Tuning a nanobody against a YqcC-like protein

The target is a YqcC-like domain-containing protein from Enterobacterales: MTPEQLITQRLEQVEAVLREHDLWQSTPPDPSAFDSREPFCLDTLEPLQWLQWVLIPRMHALIAARHPLPQNFAVAPYYEVALVPDQPGVAPLLLTLRQLDALLKDAAV

The starting binder is a 120-residue nanobody: QLQLVETGGGLVKPGGSLRLSCVVSGFISINLAMAWVRQAPGKELEWVSDIWPLFGGTYYADSVKGRFTISTDNAKNTLYLQMSSLKPEDTAVYYCARGPGGTPSGMDYWGQGTQVTVSS

Backbone model:
Amino acid sequence: MTPEQLITQRLEQVEAVLREHDLWQSTPPDPSAFDSREPFCLDTLEPLQWLQWVLIPRMHALIAARHPLPQNFAVAPYYEVALVPDQPGVAPLLLTLRQLDALLKDAAV
Amino acid sequence: QLQLVETGGGLVKPGGSLRLSCVVSGFISINLAMAWVRQAPGKELEWVSDIWPLFGGTYYADSVKGRFTISTDNAKNTLYLQMSSLKPEDTAVYYCARGPGGTPSGMDYWGQGTQVTVSS
Repeated sequence: MTPEQLITQRLEQVEAVLREHDLWQSTPPDPSAFDSREPFCLDTLEPLQWLQWVLIPRMHALIAARHPLPQNFAVAPYYEVALVPDQPGVAPLLLTLRQLDALLKDAAV
Repeated sequence: QLQLVETGGGLVKPGGSLRLSCVVSGFISINLAMAWVRQAPGKELEWVSDIWPLFGGTYYADSVKGRFTISTDNAKNTLYLQMSSLKPEDTAVYYCARGPGGTPSGMDYWGQGTQVTVSS
């Protein structure tokens, strides 16, 4: 499989984990929440909102347009700190995000 | 309320250079991509370049790679596109855009566009 196909699979798995545990939202955040000066919209979005409404759409769009993927990007460290470890869905989510980070690192080399 | 205003378009001979500017009425968010998208006469929108400041990445379409440079000046809330070695096929209306998605359909905010014409 191509790196893009592998990354697409991991993005789909992130969505599947979120849906399985009722963490996938049906209503987007208020548009003003995206106007944050903080990384990951720390002051305006919940951590999983940034994942669902910023990262996942951006990555899919880059792949669909056959654009280069981010090279100095790691998502999992933020979520390892921001999420409660015992919450249902967090363990499989973190595993999937680590796999995504690894694929992005390999694509950069 | 976010407004994007492009300037710097014009007529230029092949091989020439132009610098496009896009002034953002608020501020440039590090969480979202800022992009240049163009539309040649009778053609679909074509993504040209974008910058995603959170990750320090700049990205270019193959057709402009090595000739165009995207940048920002945060103090002036301005996005730039430095175009060099211009070709007739670069003739288009150039739009500044912002959004969570990286395609034209994923962009929330658009400027009015600025015309670039490359002709002898």

The site centres on a helical stretch of the target carrying Trp50, Val54, Arg58 and Leu62. On one side lie Phe34 and the loop from Asp35 to Cys41; on the other, a loop bearing His67, Pro68, Pro70 and Phe73. All structures and outcomes here come from computation, not experiment. Numbering runs sequentially along each chain rather than following an antibody scheme.

Q: The first step pairs L32W in the binder's CDR1 loop with G57V in CDR2. Leu32 rests against target Phe34 and Val54, while Gly57 has no lasting contact. Is this variant worse at binding than the start?

A: No, it is predicted to be far better, and both swaps carry forward. Trp32 packs against target Phe34 and Arg58 and hydrogen-bonds to Asp35, while Val57 meets target Pro70. The pose shifts too, letting the backbone of binder Asn31 bond to target Arg58. Larger side chains may fill the interface better, but neither swap can take the credit alone.

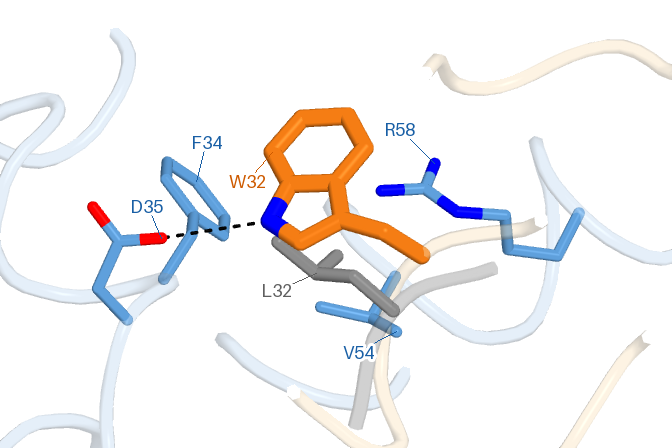
L32W beside target Phe34, Asp35, Val54 and Arg58, with the old side chain gray, the new one orange and target residues blue. These views use one predicted model apiece and draw its polar contacts as dashes; the text follows the consensus of the predictions, so the two can differ.

Q: In CDR2, Leu54 lies against target Trp50, Arg58 and Phe73. Does L54I reduce how well the binder holds on?

A: No, the predicted hold becomes firmer, and the swap is kept. Ile54 retains target Trp50 and Arg58 but gives up Phe73. Its different branching might suit the surface, though the contacts do not explain the gain.

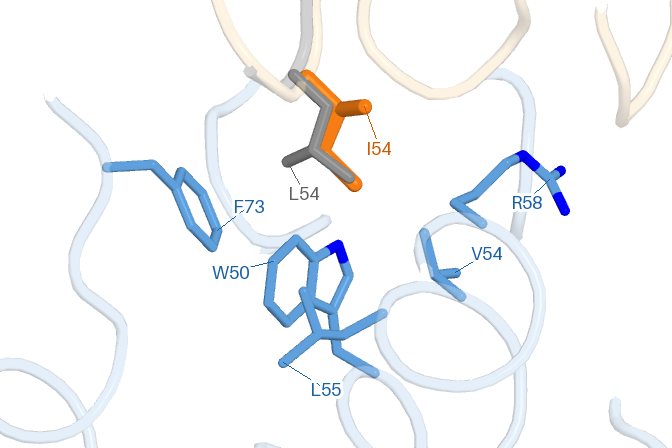
L54I with target Trp50, Arg58 and Phe73.

Q: Pro100 in CDR3 only grazes target Arg58 and Ala61. How does P100Q affect recognition of the target?

A: Modelled recognition looks essentially the same, so proline stays. Gln100 brushes those residues and target Pro57, and binder Asn31 gains a hydrogen bond to the target's Phe34 backbone. The flexible glutamine apparently finds no firm partner.

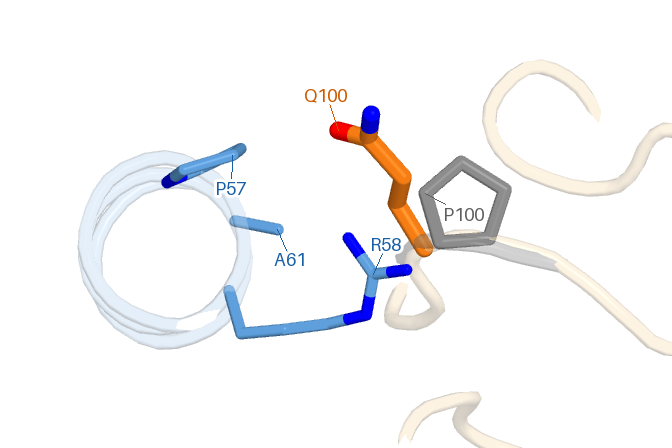
P100Q with target Pro57, Arg58 and Ala61.

Q: Trp32 in CDR1 contacts target Phe34 and Arg58 and bonds to Asp35. Does W32Y make the association less stable?

A: No, computed stability is about the same, and Trp32 remains. Tyr32 only skims target Phe34 and Arg58, with no bond to Asp35. Binder Asn31 trades its hydrogen bond to target Trp50 for one to the Phe34 backbone. Tryptophan's particular contacts therefore seem dispensable.

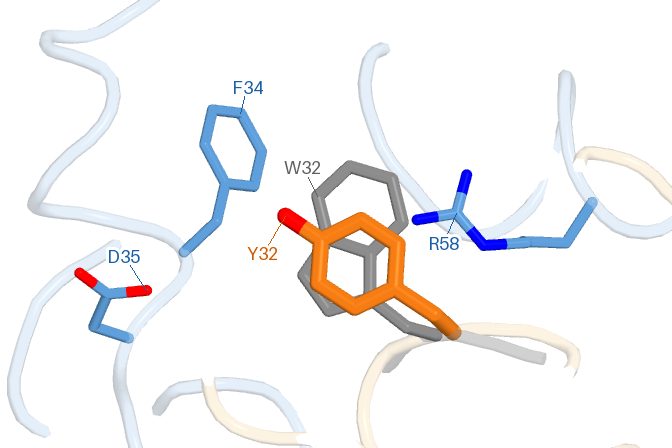
W32Y with target Phe34, Asp35 and Arg58.

Q: Val57 in CDR2 sits against target Pro70. Is the V57N variant a stronger binder than the best design so far, or a weaker one?

A: A weaker one, by prediction, so valine stays. Asn57 still reaches target Pro70, but a proline ring offers an amide nothing to bond with. The likely cost is taking a polar group out of water without compensation.

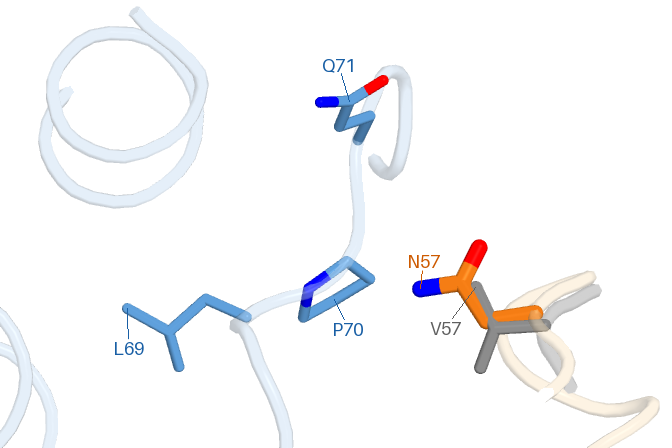
V57N with target Leu69, Pro70 and Gln71.

Q: Ser29 in CDR1 hydrogen-bonds to the target backbone at Phe34 and Ser36 and touches Asp35. Would S29H be worth keeping?

A: Not especially; predicted binding barely changes, and serine stays. His29 has no stable contact, and its neighbours rearrange. Binder Ile28 replaces Phe27 against target Asp35, binder Ile30 meets target Arg37, and binder Asn31 switches its bond from target Trp50 to the Phe34 backbone. These adjustments may offset the loss.

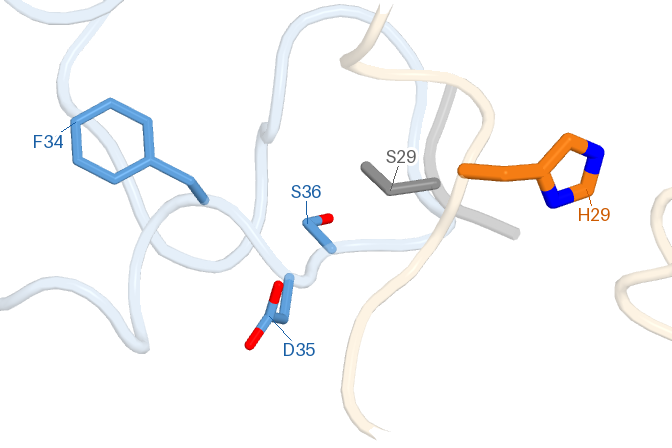
S29H with target Phe34, Asp35 and Ser36.

Q: This step combines W32F and Y59F. Trp32 engages target Phe34, Asp35 and Arg58, while Tyr59 in CDR2 lies against target Leu62, His67 and Pro68 and hydrogen-bonds to the Pro68 backbone. Is the pair worse at binding than the best design so far?

A: Yes, it is computed to be worse, and neither swap is kept. Phe32 holds only target Phe34. Phe59 keeps target His67 and Pro68 but loses Leu62 and, lacking a hydroxyl, the backbone bond. Since position 32 has already tolerated losing contacts, suspicion falls on Y59F, although this step cannot separate the two.

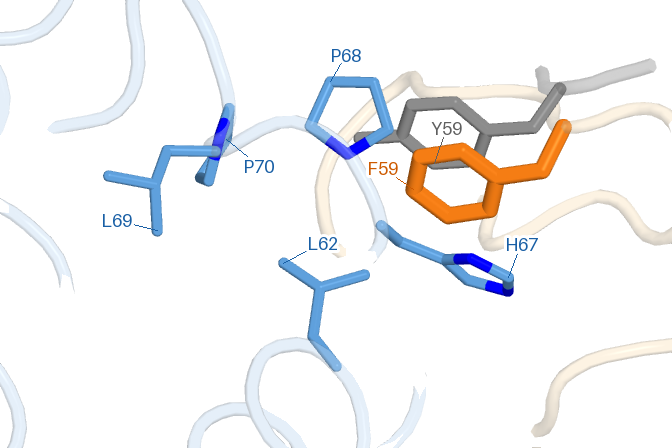
Y59F with target Leu62, His67 and Pro68.

Q: Y59H changes that same tyrosine alone, with its ring against target Leu62, His67 and Pro68 and its bond to the backbone. Does it loosen the binder's hold?

A: Yes, the predicted hold is greatly reduced, and Tyr59 stays. The variant cannot be placed reliably on the target, so its contacts are unknown. Histidine is shorter and more polar, and probably cannot both cover this patch and reach the backbone.

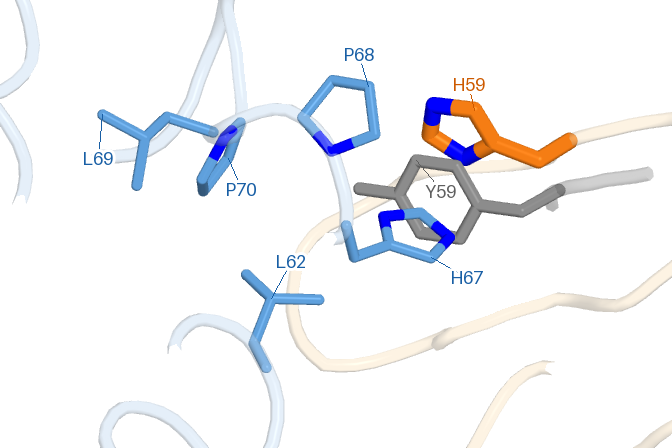
Y59H with target Leu62, His67, Pro68 and Pro70.

Q: Gly101 in CDR3 makes only glancing contact with target Ala61. What does G101F do to recognition?

A: Modelled recognition suffers badly, so glycine remains. Phe101 merely brushes target Arg58. That arginine gains packing from binder Trp52 and a bond from the binder's Pro100 backbone, so the contacts do not explain the drop. The loop may need glycine's small size or backbone freedom.

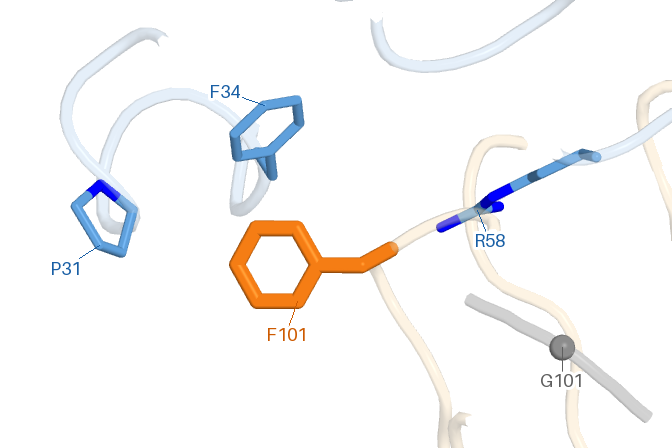
G101F with target Pro31, Phe34 and Arg58, the old binder laid onto the new pose.

Q: Trp52 in CDR2 spreads across target Ala61, Leu62 and His67. Does W52E make the association less stable?

A: Yes, it is predicted to be less stable, and the swap is dropped. Glu52 forms a salt bridge with target Arg58, but the ring's packing disappears. CDR1 also rearranges, with binder Trp32 leaving target Arg58 and binder Asn31 losing its bond to target Trp50. A charge pair apparently cannot replace broad nonpolar coverage here.

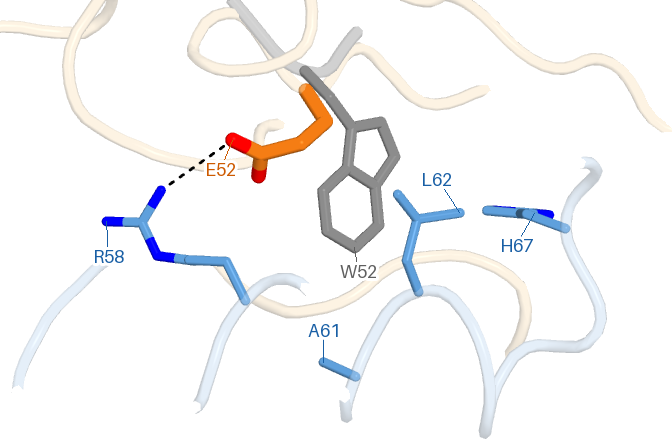
W52E with target Arg58, Ala61, Leu62 and His67.

Q: Asn31 in CDR1 touches target Cys41, hydrogen-bonds to Trp50 and uses its own backbone to bond to Arg58. Does N31V give a stronger binder or a weaker one?

A: A stronger one, as computed, and it becomes the best design so far. Val31 keeps the backbone bond and nestles against target Phe34 and Val54. Binder Ile30 gains a backbone-to-backbone bond with target Ser36 and contact with Arg37, while binder Trp52 reaches target Arg58. Valine plausibly suits these hydrophobic neighbours better than an amide whose bond came and went in earlier variants.

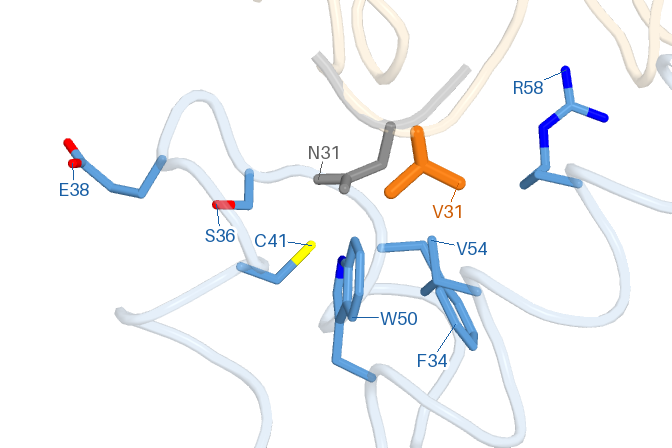
N31V with target Phe34, Cys41, Trp50, Val54 and Arg58.

Q: The backbone of Pro100 in CDR3 now hydrogen-bonds to target Arg58. Would P100Y be worth adopting?

A: No, predicted binding declines, so proline stays. Tyr100 preserves the bond and adds packing against target Arg58 and Ala61. Elsewhere, the binder's Asn74 backbone bonds to target Arg37, and binder Ile30 loses target Glu38. The contacts give no clear cause. As glutamine was tolerated earlier, the bulky ring may matter more than the loss of proline.

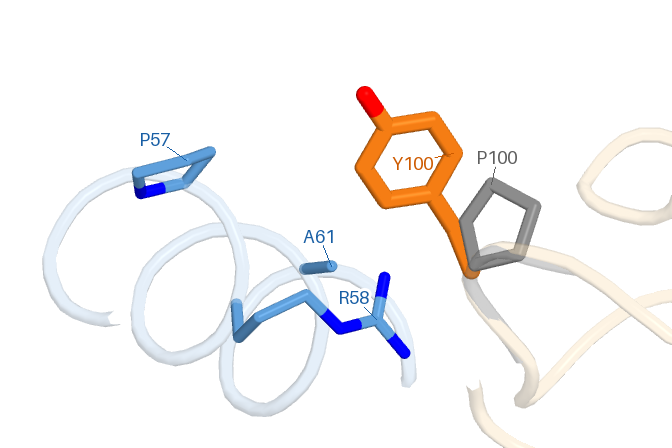
P100Y with target Pro57, Arg58 and Ala61.

Q: Ile54 in CDR2 rests on target Trp50 and Arg58, and I54L restores the original residue. Is this worse at binding than the best design so far?

A: No, the two are predicted to be comparable, and Ile54 is retained. Leu54 touches the same residues plus target Val54. Again binder Asn74 bonds to target Arg37 and binder Ile30 leaves target Glu38. Isoleucine's earlier advantage may depend on its surroundings, which now include binder Val31.

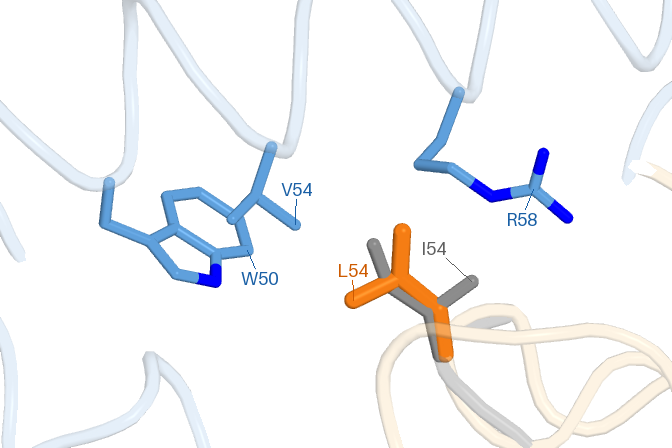
I54L with target Trp50, Val54 and Arg58.

Q: Tyr59 in CDR2 still covers target Leu62, His67 and Pro68 and bonds to the Pro68 backbone. Does Y59R reduce the binder's hold?

A: Yes, the computed hold falls sharply, and tyrosine stays. No trustworthy arrangement of the complex emerges. Arginine has reach and can donate hydrogen bonds, but a flexible, charged chain is probably a poor substitute for a rigid ring that positions its hydroxyl.

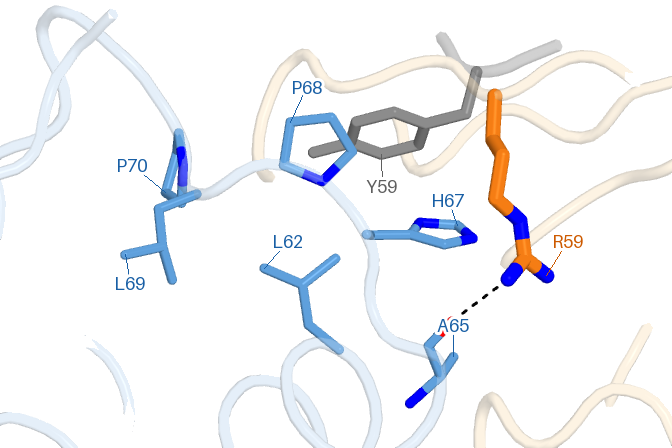
Y59R with target Leu62, Ala65, His67 and Pro68.

Q: W52P and Y59F come together in CDR2. Trp52 contacts target Arg58, Ala61, Leu62 and His67, and Tyr59 shares Leu62 and His67 while bonding to Pro68. How does the pair affect recognition?

A: Predicted recognition suffers severely, and both swaps are discarded. The binder's position is too uncertain to read contacts from. Proline removes a large ring and may distort the loop, while phenylalanine removes the bonding hydroxyl. Neither swap is tested alone, so their shares are unknown.

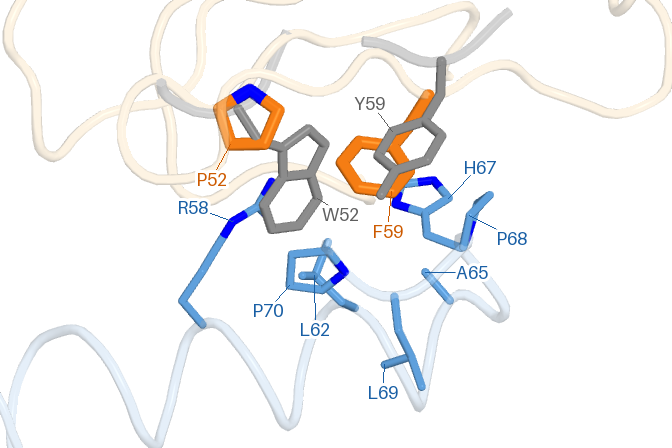
W52P and Y59F with target Arg58, Leu62, His67 and Pro68.

Q: Ser29 in CDR1 now bonds to the target backbone at Phe34. Does S29I make the association less stable?

A: Yes, modelled stability drops, so serine remains. Ile29 finds no lasting partner, and binder Phe27 comes away from target Asp35, Ser36 and Arg37, although binder Ile28 and Asn74 pick up Asp35 and Arg37 respectively. Histidine lost serine's bonding without penalty, so the wider displacement of Phe27 may be the cause here.

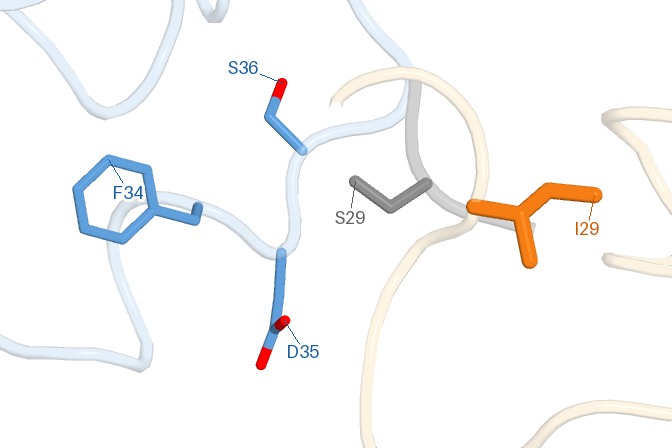
S29I with target Phe34, Asp35 and Ser36.

Q: Phe55 in CDR2 sits among target Arg58, Met59, Leu62, Pro70 and Phe73. Is the F55K variant a stronger binder or a weaker one?

A: A far weaker one, by prediction, and Phe55 stays. The variant has no dependable placement on the target. Lysine would put a positive charge into a largely hydrophobic pocket next to target Arg58, which is likely to be costly.

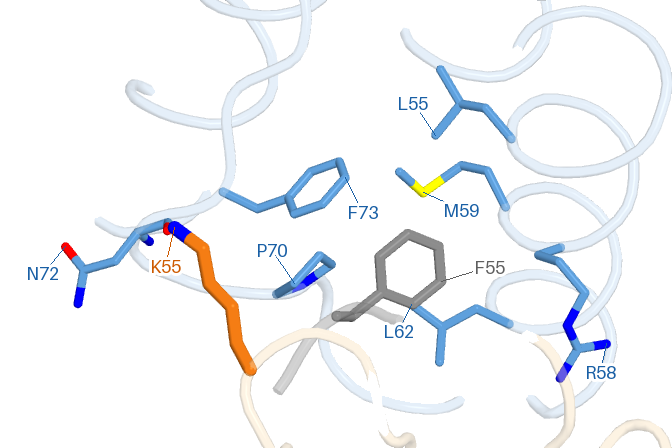
F55K with target Arg58, Met59, Leu62, Pro70 and Phe73, the variant laid onto the earlier design's pose.

The best design overall carries L32W, G57V, L54I and N31V. It is predicted to bind far better than the start, with a confidently modelled interface.

Its sequence is: QLQLVETGGGLVKPGGSLRLSCVVSGFISIVWAMAWVRQAPGKELEWVSDIWPIFGVTYYADSVKGRFTISTDNAKNTLYLQMSSLKPEDTAVYYCARGPGGTPSGMDYWGQGTQVTVSS

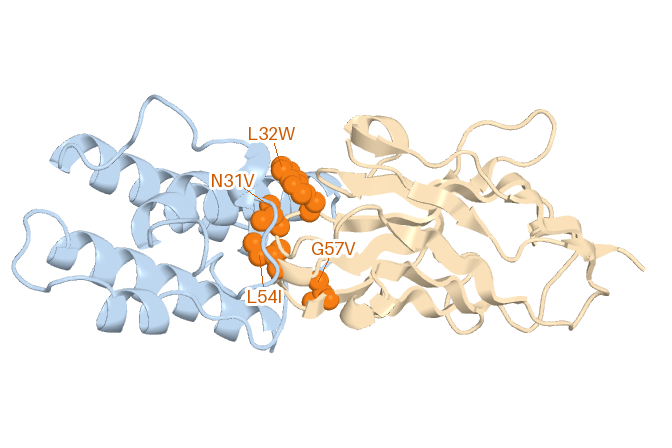
The whole final complex, with the target pale blue, the binder pale orange and the side chains that differ from the start as orange spheres.

So what does this target want? The predictions favor a hydrophobic, aromatic CDR2. Binder Trp52 covers the target from Arg58 to His67, Phe55 fills the pocket by target Met59 and Phe73, and Tyr59 supplies both a ring and a hydrogen bond to the target's Pro68 backbone. Supporting them are isoleucine or leucine at binder position 54 and a nonpolar valine at 57, against target Pro70.

In CDR1, the predictions favor valine at 31, facing target Phe34 and Val54, and accept tryptophan or tyrosine at 32. Serine suits position 29, with histidine tolerated when tried. The backbones of binder Val31 and Pro100 provide hydrogen bonds to target Arg58. The computed results argue against charged replacements for the CDR2 aromatics, histidine at 59, asparagine at 57, isoleucine at 29 and bulky rings at 100 or 101, even where a swap adds a salt bridge or extra packing.